Ranking nanobody mutants against an Actinomycetes antitoxin domain

The target is an antitoxin Xre/MbcA/ParS-like toxin-binding domain-containing protein from Actinomycetes.

Target sequence: MRWRARSAAEALGGWPGLAGVLKVSDSRLARWIEGEDSLDAENVRAIVDLEYVVARTRLLWGDDETVNLWLNGRNAFLGGARPIDAIMTRGVFPVIDALDQEMAGAFA

Starting nanobody, numbered sequentially along its chain: QLQLVESGGGLVQAGGSMRLSCAASGTISLYIMGWHRQAPGKQRELVAKIASGGTQYDDSVKGRFTISRDNTKNTVYLQMNSLKVEDTAVYYCAAYDTTYRSKEYWGQGTQVTVSS

Folding the sequences together gives this model.
Amino acid sequence: MRWRARSAAEALGGWPGLAGVLKVSDSRLARWIEGEDSLDAENVRAIVDLEYVVARTRLLWGDDETVNLWLNGRNAFLGGARPIDAIMTRGVFPVIDALDQEMAGAFA
Amino acid sequence: QLQLVESGGGLVQAGGSMRLSCAASGTISLYIMGWHRQAPGKQRELVAKIASGGTQYDDSVKGRFTISRDNTKNTVYLQMNSLKVEDTAVYYCAAYDTTYRSKEYWGQGTQVTVSS
């Protein structure tokens, strides 16, 4: 689990970025990483979902700076929503579908 | 408005190599970039497109052409090897904006002529 959190955080602007997306304090996230606190099941699920999408986004966009830009940019395949918000509100499948459509849709 | 300017075209003998460049007027990090070509009397066709690491090629150029990009220079390249007379065309750089509007931008083209 902590490796998933690290992987996601690297594309989200580090641990502060991940903490912001999860809506937990930096200090609580740090204590969880060190085994001194716990996160609820919703936050654990969110970390799994975030890491899954980040891994898939890296396949298309390569580096984590570009991945972060994509996650925080408005996306036409999501009706103008940001992918990072759509993960949290709509789940992973619409965002993965948007990734799949980026390359296929370009110049079609 | 993103502007794209192609360069590097010209005359080359069959079997030769040529490298095209496309300079963008702004940041291209989230654009899917592409090279298209249009031979006389034919429709414009996709040659290659590139996200960051993911690429796609028309079957007629696979193994011979390589698309690449340098986001720090806002530049896209097409390395063309083993050129054939049928590769003769005007080559256009294009950018596909993946944001809300899904807009395309096109360069003016550069002529590539492959002589036998």
């Amino acid at each position: 689990m902590r490796w998933r959190a690290r992987s996601a955080a690297e594309a989200l602007g580090g641990w502060p970025g991940l903490a912001g997306v999860l809506k937990v304090s930096d200090s609580r996230l740090a204590r969880w990483i060190e085994g001194e606190d716990s996160l609820d099941a919703e936050n654990v699920r969110a970390i799994v979902d975030l890491e899954y999408v980040v891994a898939r986004t890296r396949l298309l966009w390569g580096d984590d700076e570009t991945v972060n830009l994509w996650l925080n940019g408005r996306n036409a395949f999501l009706g103008g929503a940001r992918p990072i918000d759509a993960i949290m509100t709509r789940g992973v499948f619409p965002v993965i579908d948007a990734l799949d459509q980026e390359m296929a849709g370009a110049f079609a | 408005q993103l502007q794209l300017v192609e360069s590097g075209g010209g005359l080359v003998q069959a079997g030769g190599s040529m490298r095209l460049s496309c300079a963008a007027s702004g940041t291209i990090s989230l654009y899917i970039m592409g090279w298209h070509r249009q031979a006389p009397g034919k429709q414009r066709e996709l040659v290659a497109k590139i996200a960051s690491g993911g690429t796609q090629y028309d079957d007629s150029v696979k193994g011979r052409f390589t698309i690449s990009r340098d986001n720090t220079k806002n530049t896209v390249y097409l390395q063309m090897n083993s050129l054939k007379v049928e590769d003769t065309a005007v080559y256009y750089c294009a950018a596909y904006d993946t944001t809300y509007r899904s807009k395309e931008y096109w360069g003016q083209g550069t002529q590539v002529t492959v002589s036998s």

All structures and binding effects here, however reasonable they seem, are computed rather than measured.

What happens when the binder's CDR3 takes the edits A94W+Y96L? The mutant ranks far lower than the starting design, which remains the running best. Originally, binder A94 rests against target F107, and binder Y96 against target A106 and F107. After the edits, the nanobody cannot be placed reliably on the target. Tryptophan may crowd F107, and leucine may be a poor substitute for an aromatic ring, but the two effects cannot be separated here.

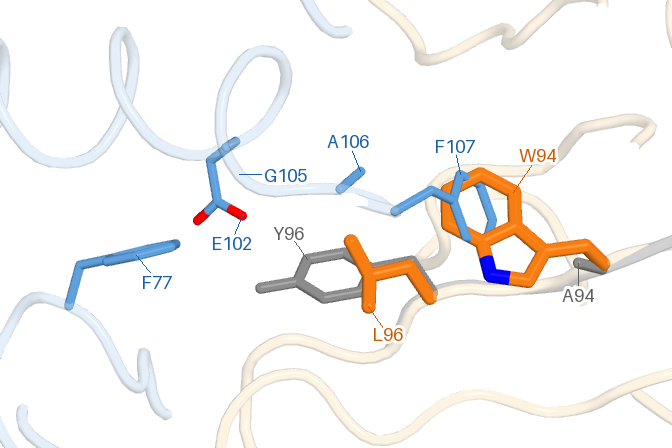
Binder edits A94W+Y96L are laid onto the earlier pose, with old side chains gray, new ones orange, and target residues, including A106 and F107, blue. Each close-up shows one of several predicted models, with close polar atoms joined by dashes; the text goes by what most predictions agree on, which may be fewer bonds.

How does S29A, in CDR1, compare with the start? Predicted affinity is higher, and this mutant becomes the running best. The serine grazes target W61, T66 and L69, while the alanine grazes only W61 and T66. Dropping a hydroxyl beside a largely nonpolar patch may help, though such faint contacts do not really explain the gain.

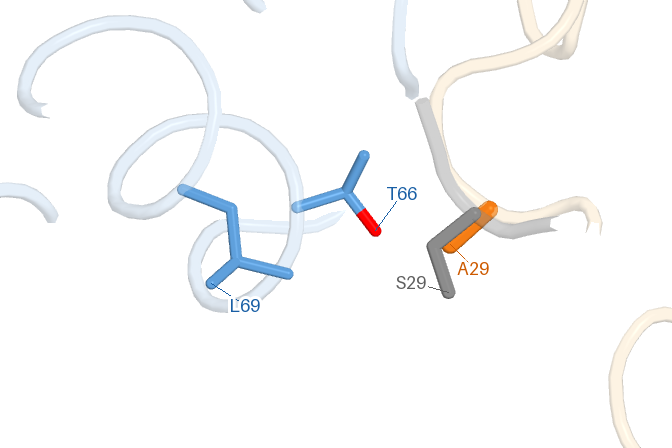
Binder edit S29A is shown beside target T66 and L69.

With A29 carried forward, what does G53I do in CDR2? The ranking is about the same, so glycine stays. Both residues make a backbone-to-backbone hydrogen bond with target L60. Isoleucine also lies against target L59 and G62, and binder I32 picks up target W61. Added contact does not automatically mean a better predicted binder.

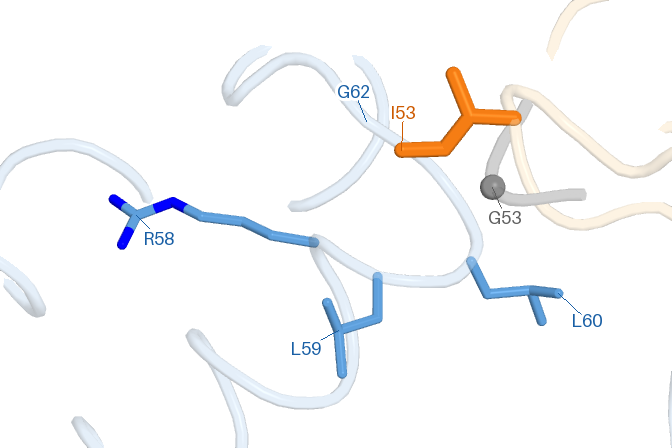
Binder edit G53I appears with target R58, L59, L60 and G62.

What about the neighbouring glycine, with G54V? The modelled interaction gets weaker, and the edit is dropped. Where glycine only brushes target M103, valine presses on M103 and F107, and the nanobody shifts. Binder I32, A51 and Q56 now meet target F107, but binder H36 loses that ring, and I32 leaves target E102 and M103. The rearrangement seems to cost more than the new contacts supply.

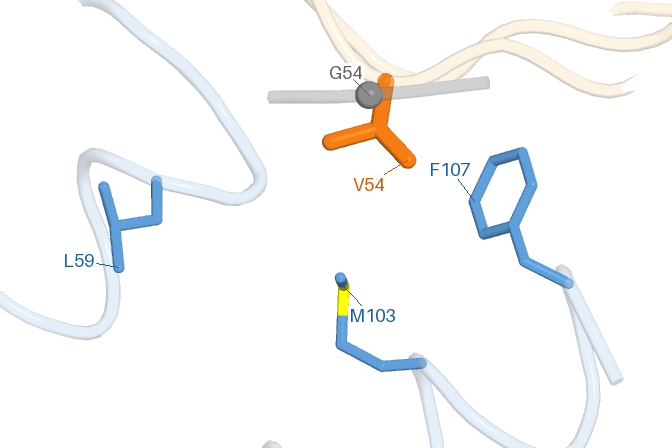
Binder edit G54V is drawn with target L59, M103 and F107.

Suppose two polar side chains turn nonpolar, as in K49M+T98V: what follows? This is a far poorer predicted binder, and neither edit is kept. Binder K49 hydrogen-bonds to the backbone of target M103 and A106 and lies along M103 and F107, while binder T98 sits against target W61 and E102. The mutant has no dependable bound arrangement. Methionine cannot donate lysine's hydrogen bonds, which is a plausible cause, although T98V may contribute.

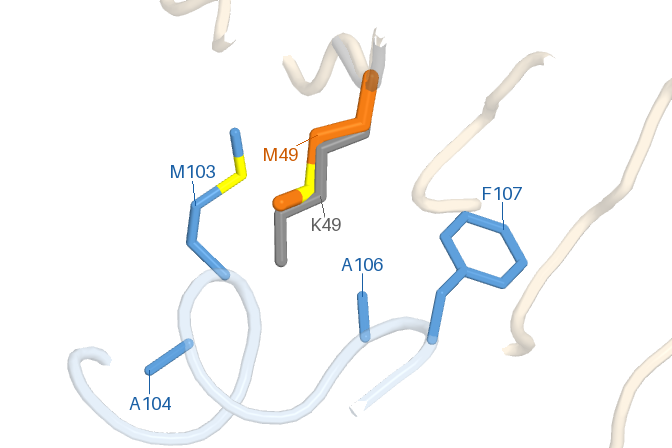
Binder edit K49M is laid onto the earlier pose near target M103, A104, A106 and F107.

What does the single edit A94K do? Predicted affinity is far lower, so alanine stays. Its methyl group sits against target F107, whereas the lysine mutant yields no trustworthy model of the complex. This time position 94 alone is responsible. A long, charged side chain probably fits badly in a close, nonpolar space beside the target's ring.

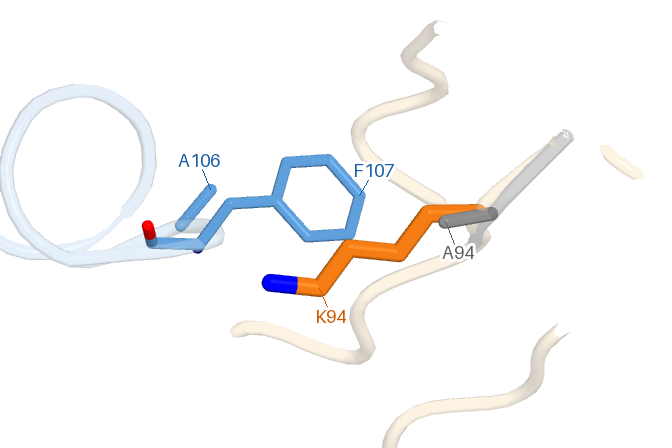
Binder edit A94K is overlaid on the earlier pose beside target A106 and F107.

How does removing a CDR2 side chain, with S52G, play out? The modelled interaction gets much stronger, and the running best now carries S29A+S52G. Serine touches target W61 and hydrogen-bonds to its backbone. Glycine gives up both contacts but keeps the main-chain hydrogen bond to target L60, and binder I32 gains contact with W61. Glycine's small size and flexibility may let the loop settle more comfortably, outweighing the lost bond.

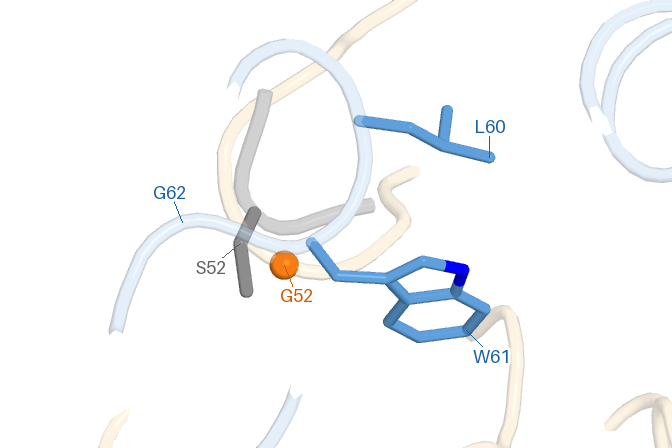
Binder edit S52G is shown with target L60, W61 and G62.

Where does Y31F+G54I land against that design? It ranks higher, and both edits join the running best. Binder residue 31 only skims target W61, with or without its hydroxyl. At binder position 54, glycine's faint contacts with target L59, L60 and M103 give way to isoleucine nestling against L59 and M103, while binder I32 loses target W61. The new hydrophobic packing is a tempting explanation, but neither edit is tested alone. Recall too that valine at 54 ranks lower when residue 52 is serine, so the exact shape or the surrounding loop may matter.

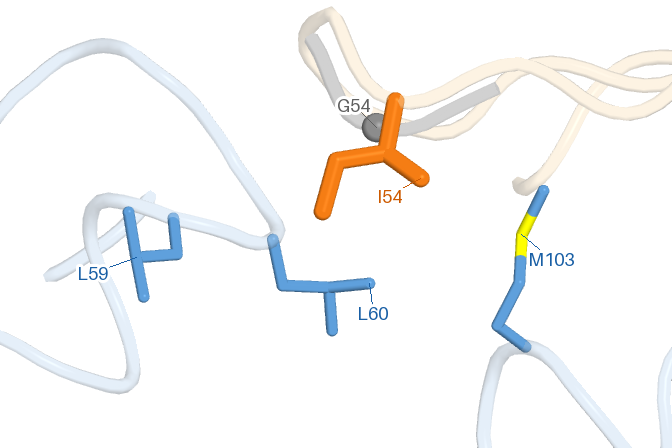
Binder edit G54I appears beside target L59, L60 and M103.

What comes of putting an acid into CDR1 with L30D? The mutant is a much poorer predicted binder and is set aside. Binder L30 lies against target W61, L69 and W70, and with aspartate there is no convincing placement of the nanobody. The likely reason is that a short, charged group neither covers this hydrophobic patch nor finds compensation there for shedding its water.

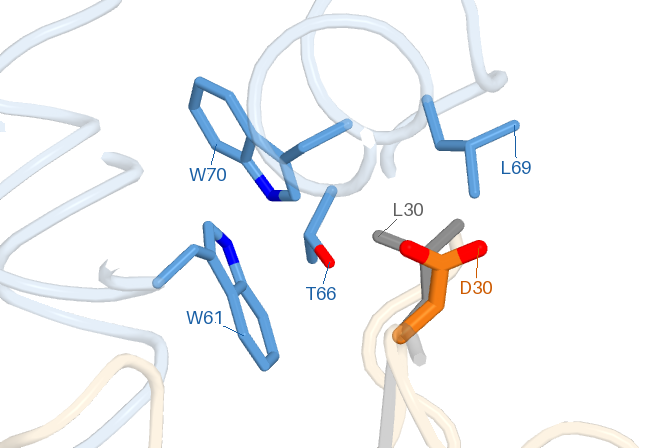
Binder edit L30D is laid onto the earlier pose among target W61, T66, L69 and W70.

And if two aromatic rings arrive together, in M33F+A94W? The mutant ranks far lower, leaving the running best unchanged. Beforehand, binder M33 just reaches target F107 and binder A94 sits against it; afterwards, the bound position is uncertain. Crowding at 94 would agree with the earlier mutants there, but the share due to M33F is unknown.

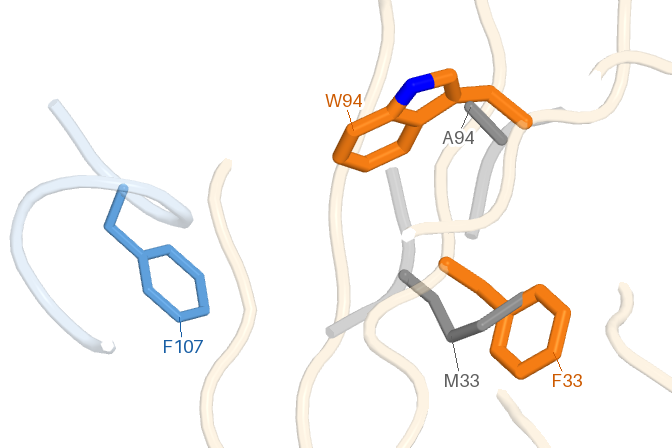
Binder edits M33F+A94W are drawn with target F107.

Does it matter if an amide in CDR2 becomes an acid, through Q56E? Predicted affinity is essentially unchanged, and glutamine is retained. Its glancing contact with target M103 becomes a fuller one with glutamate. Methionine offers no partner for the charge, which may be why the closer approach brings no clear benefit.

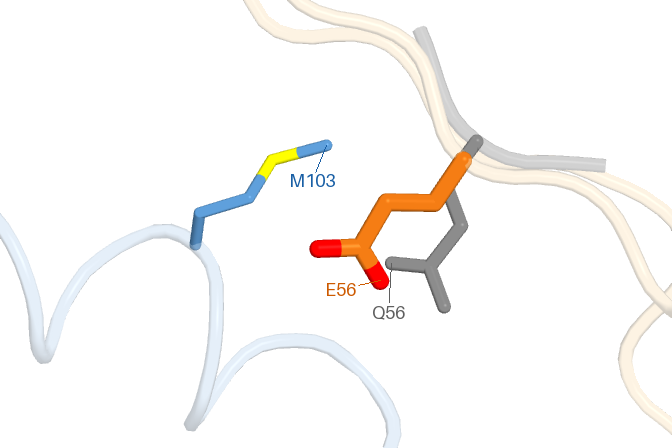
Binder edit Q56E is shown next to target M103.

What is the effect of taking a hydroxyl from CDR3 with Y100F? The mutant ranks about level with the running best, which keeps its tyrosine. Binder Y100 makes a main-chain hydrogen bond with target R74 and leans on R74, A76 and G80. Phenylalanine preserves all of this except the A76 contact, suggesting that the hydroxyl contributes little.

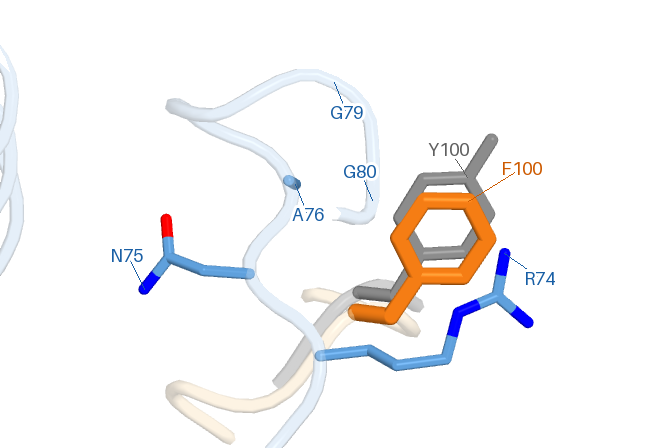
Binder edit Y100F appears with target R74, N75, A76, G79 and G80.

How does I54F+A94M fare? The modelled interaction gets much weaker, and both edits are discarded. At binder position 54, phenylalanine keeps target M103 but trades L59 for F107. Methionine at 94 loses alanine's contact with F107 and finds no stable replacement. Binder A51 and Q56 gain target F107 as binder H36 loses it, and binder I32 exchanges target E102 and M103 for W61. Much of this echoes G54V, yet every enlargement of A94 also accompanies a large drop, so either edit could be responsible.

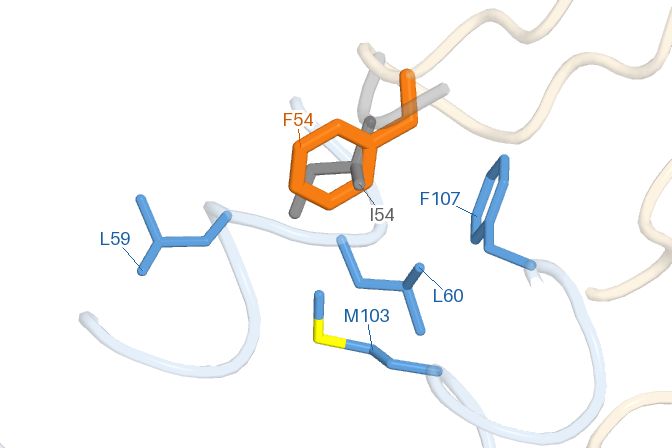
Binder edit I54F is drawn among target L59, L60, M103 and F107.

What does a larger ring do, in Y100W? Predicted affinity hardly moves, so tyrosine again stays. Tryptophan retains the backbone hydrogen bond to target R74 and the contacts with R74, A76 and G80, and extends to G79. This target loop appears to accept all three aromatic residues, perhaps because the hydrogen bond needs no particular side chain.

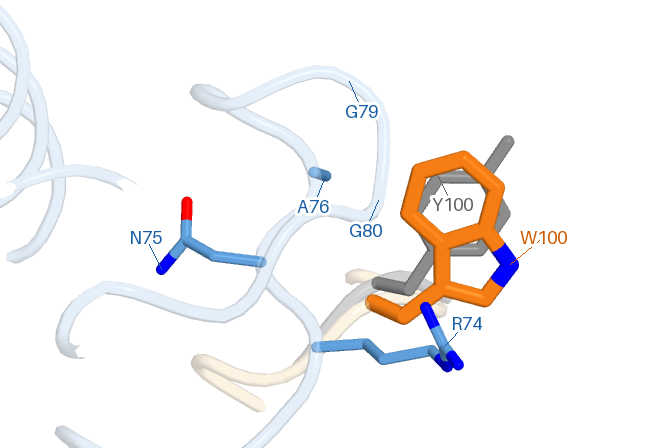
Binder edit Y100W is shown against target R74, N75, A76, G79 and G80.

Further along the binder's CDR3, what does E104T change? The modelled interaction is about as strong as before, and the edit is not carried forward. Glutamate makes only light contact with target F107, whereas threonine rests against it. Neither that closer fit nor the loss of charge translates into a clear difference.

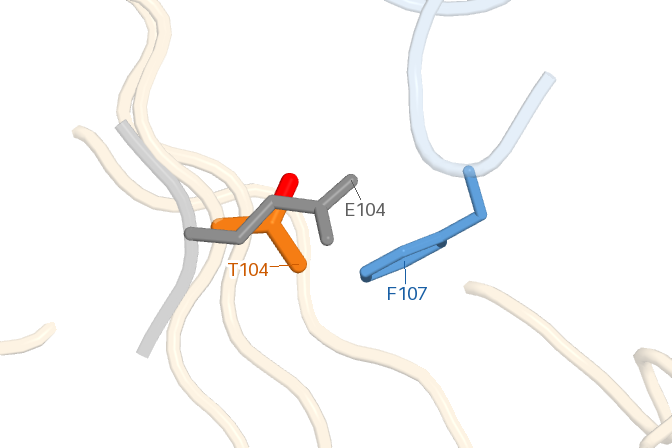
Binder edit E104T appears beside target F107.

How does the same loop respond to T99W? The mutant ranks lower, and threonine stays. Binder T99 lightly brushes target R74 and A76. Tryptophan lies on target G73 instead, while binder Y96 gains target G105. These contacts do not account for the decline, though the bulky ring might strain the loop.

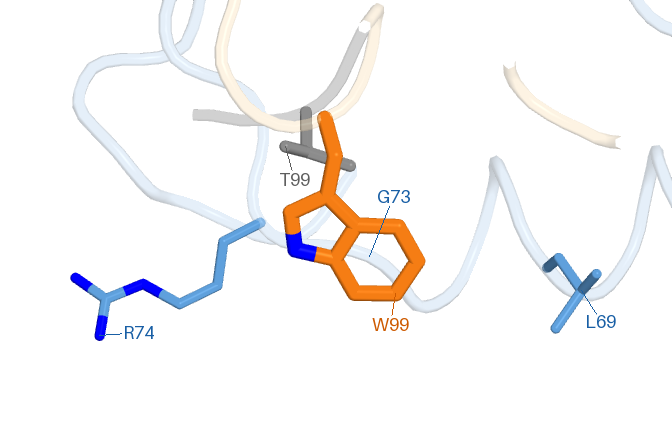
Binder edit T99W is drawn with target L69, G73 and R74.

The best design overall carries S29A+Y31F+S52G+G54I. It ranks far higher than the start, and its interface is modelled with confidence.

Final sequence: QLQLVESGGGLVQAGGSMRLSCAASGTIALFIMGWHRQAPGKQRELVAKIAGGITQYDDSVKGRFTISRDNTKNTVYLQMNSLKVEDTAVYYCAAYDTTYRSKEYWGQGTQVTVSS

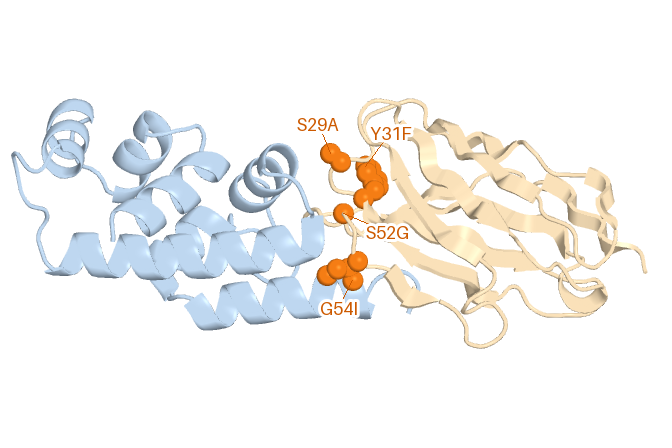
The whole final complex shows the target in pale blue and the binder in pale orange, with side chains that differ from the start as orange spheres.

So what does this target want from a binder? The predictions favor nonpolar cover for two patches, supported by hydrogen bonds to the target's backbone. Target W61, L69 and W70 suit a hydrophobic residue such as leucine at binder position 30. Target F107 is surrounded by binder H36, L46, K49, Y96 and a small A94, with the lysine also bonding to the backbone of target M103 and A106. Between the patches, binder I32 and T98 meet the surface around target E102, though neither is tested alone.

In CDR2, the predictions favor glycine at 52, bonded through its backbone to target L60, and isoleucine at 54 against target L59 and M103, at least when paired with binder F31. Alanine is preferred to serine at binder position 29, while tyrosine, phenylalanine and tryptophan serve about equally at 100. The things to avoid are an acid at 30, bulk or charge at 94, tryptophan at 99 and, less certainly, loss of the lysine at 49 or a residue at 54 that draws CDR2 toward target F107.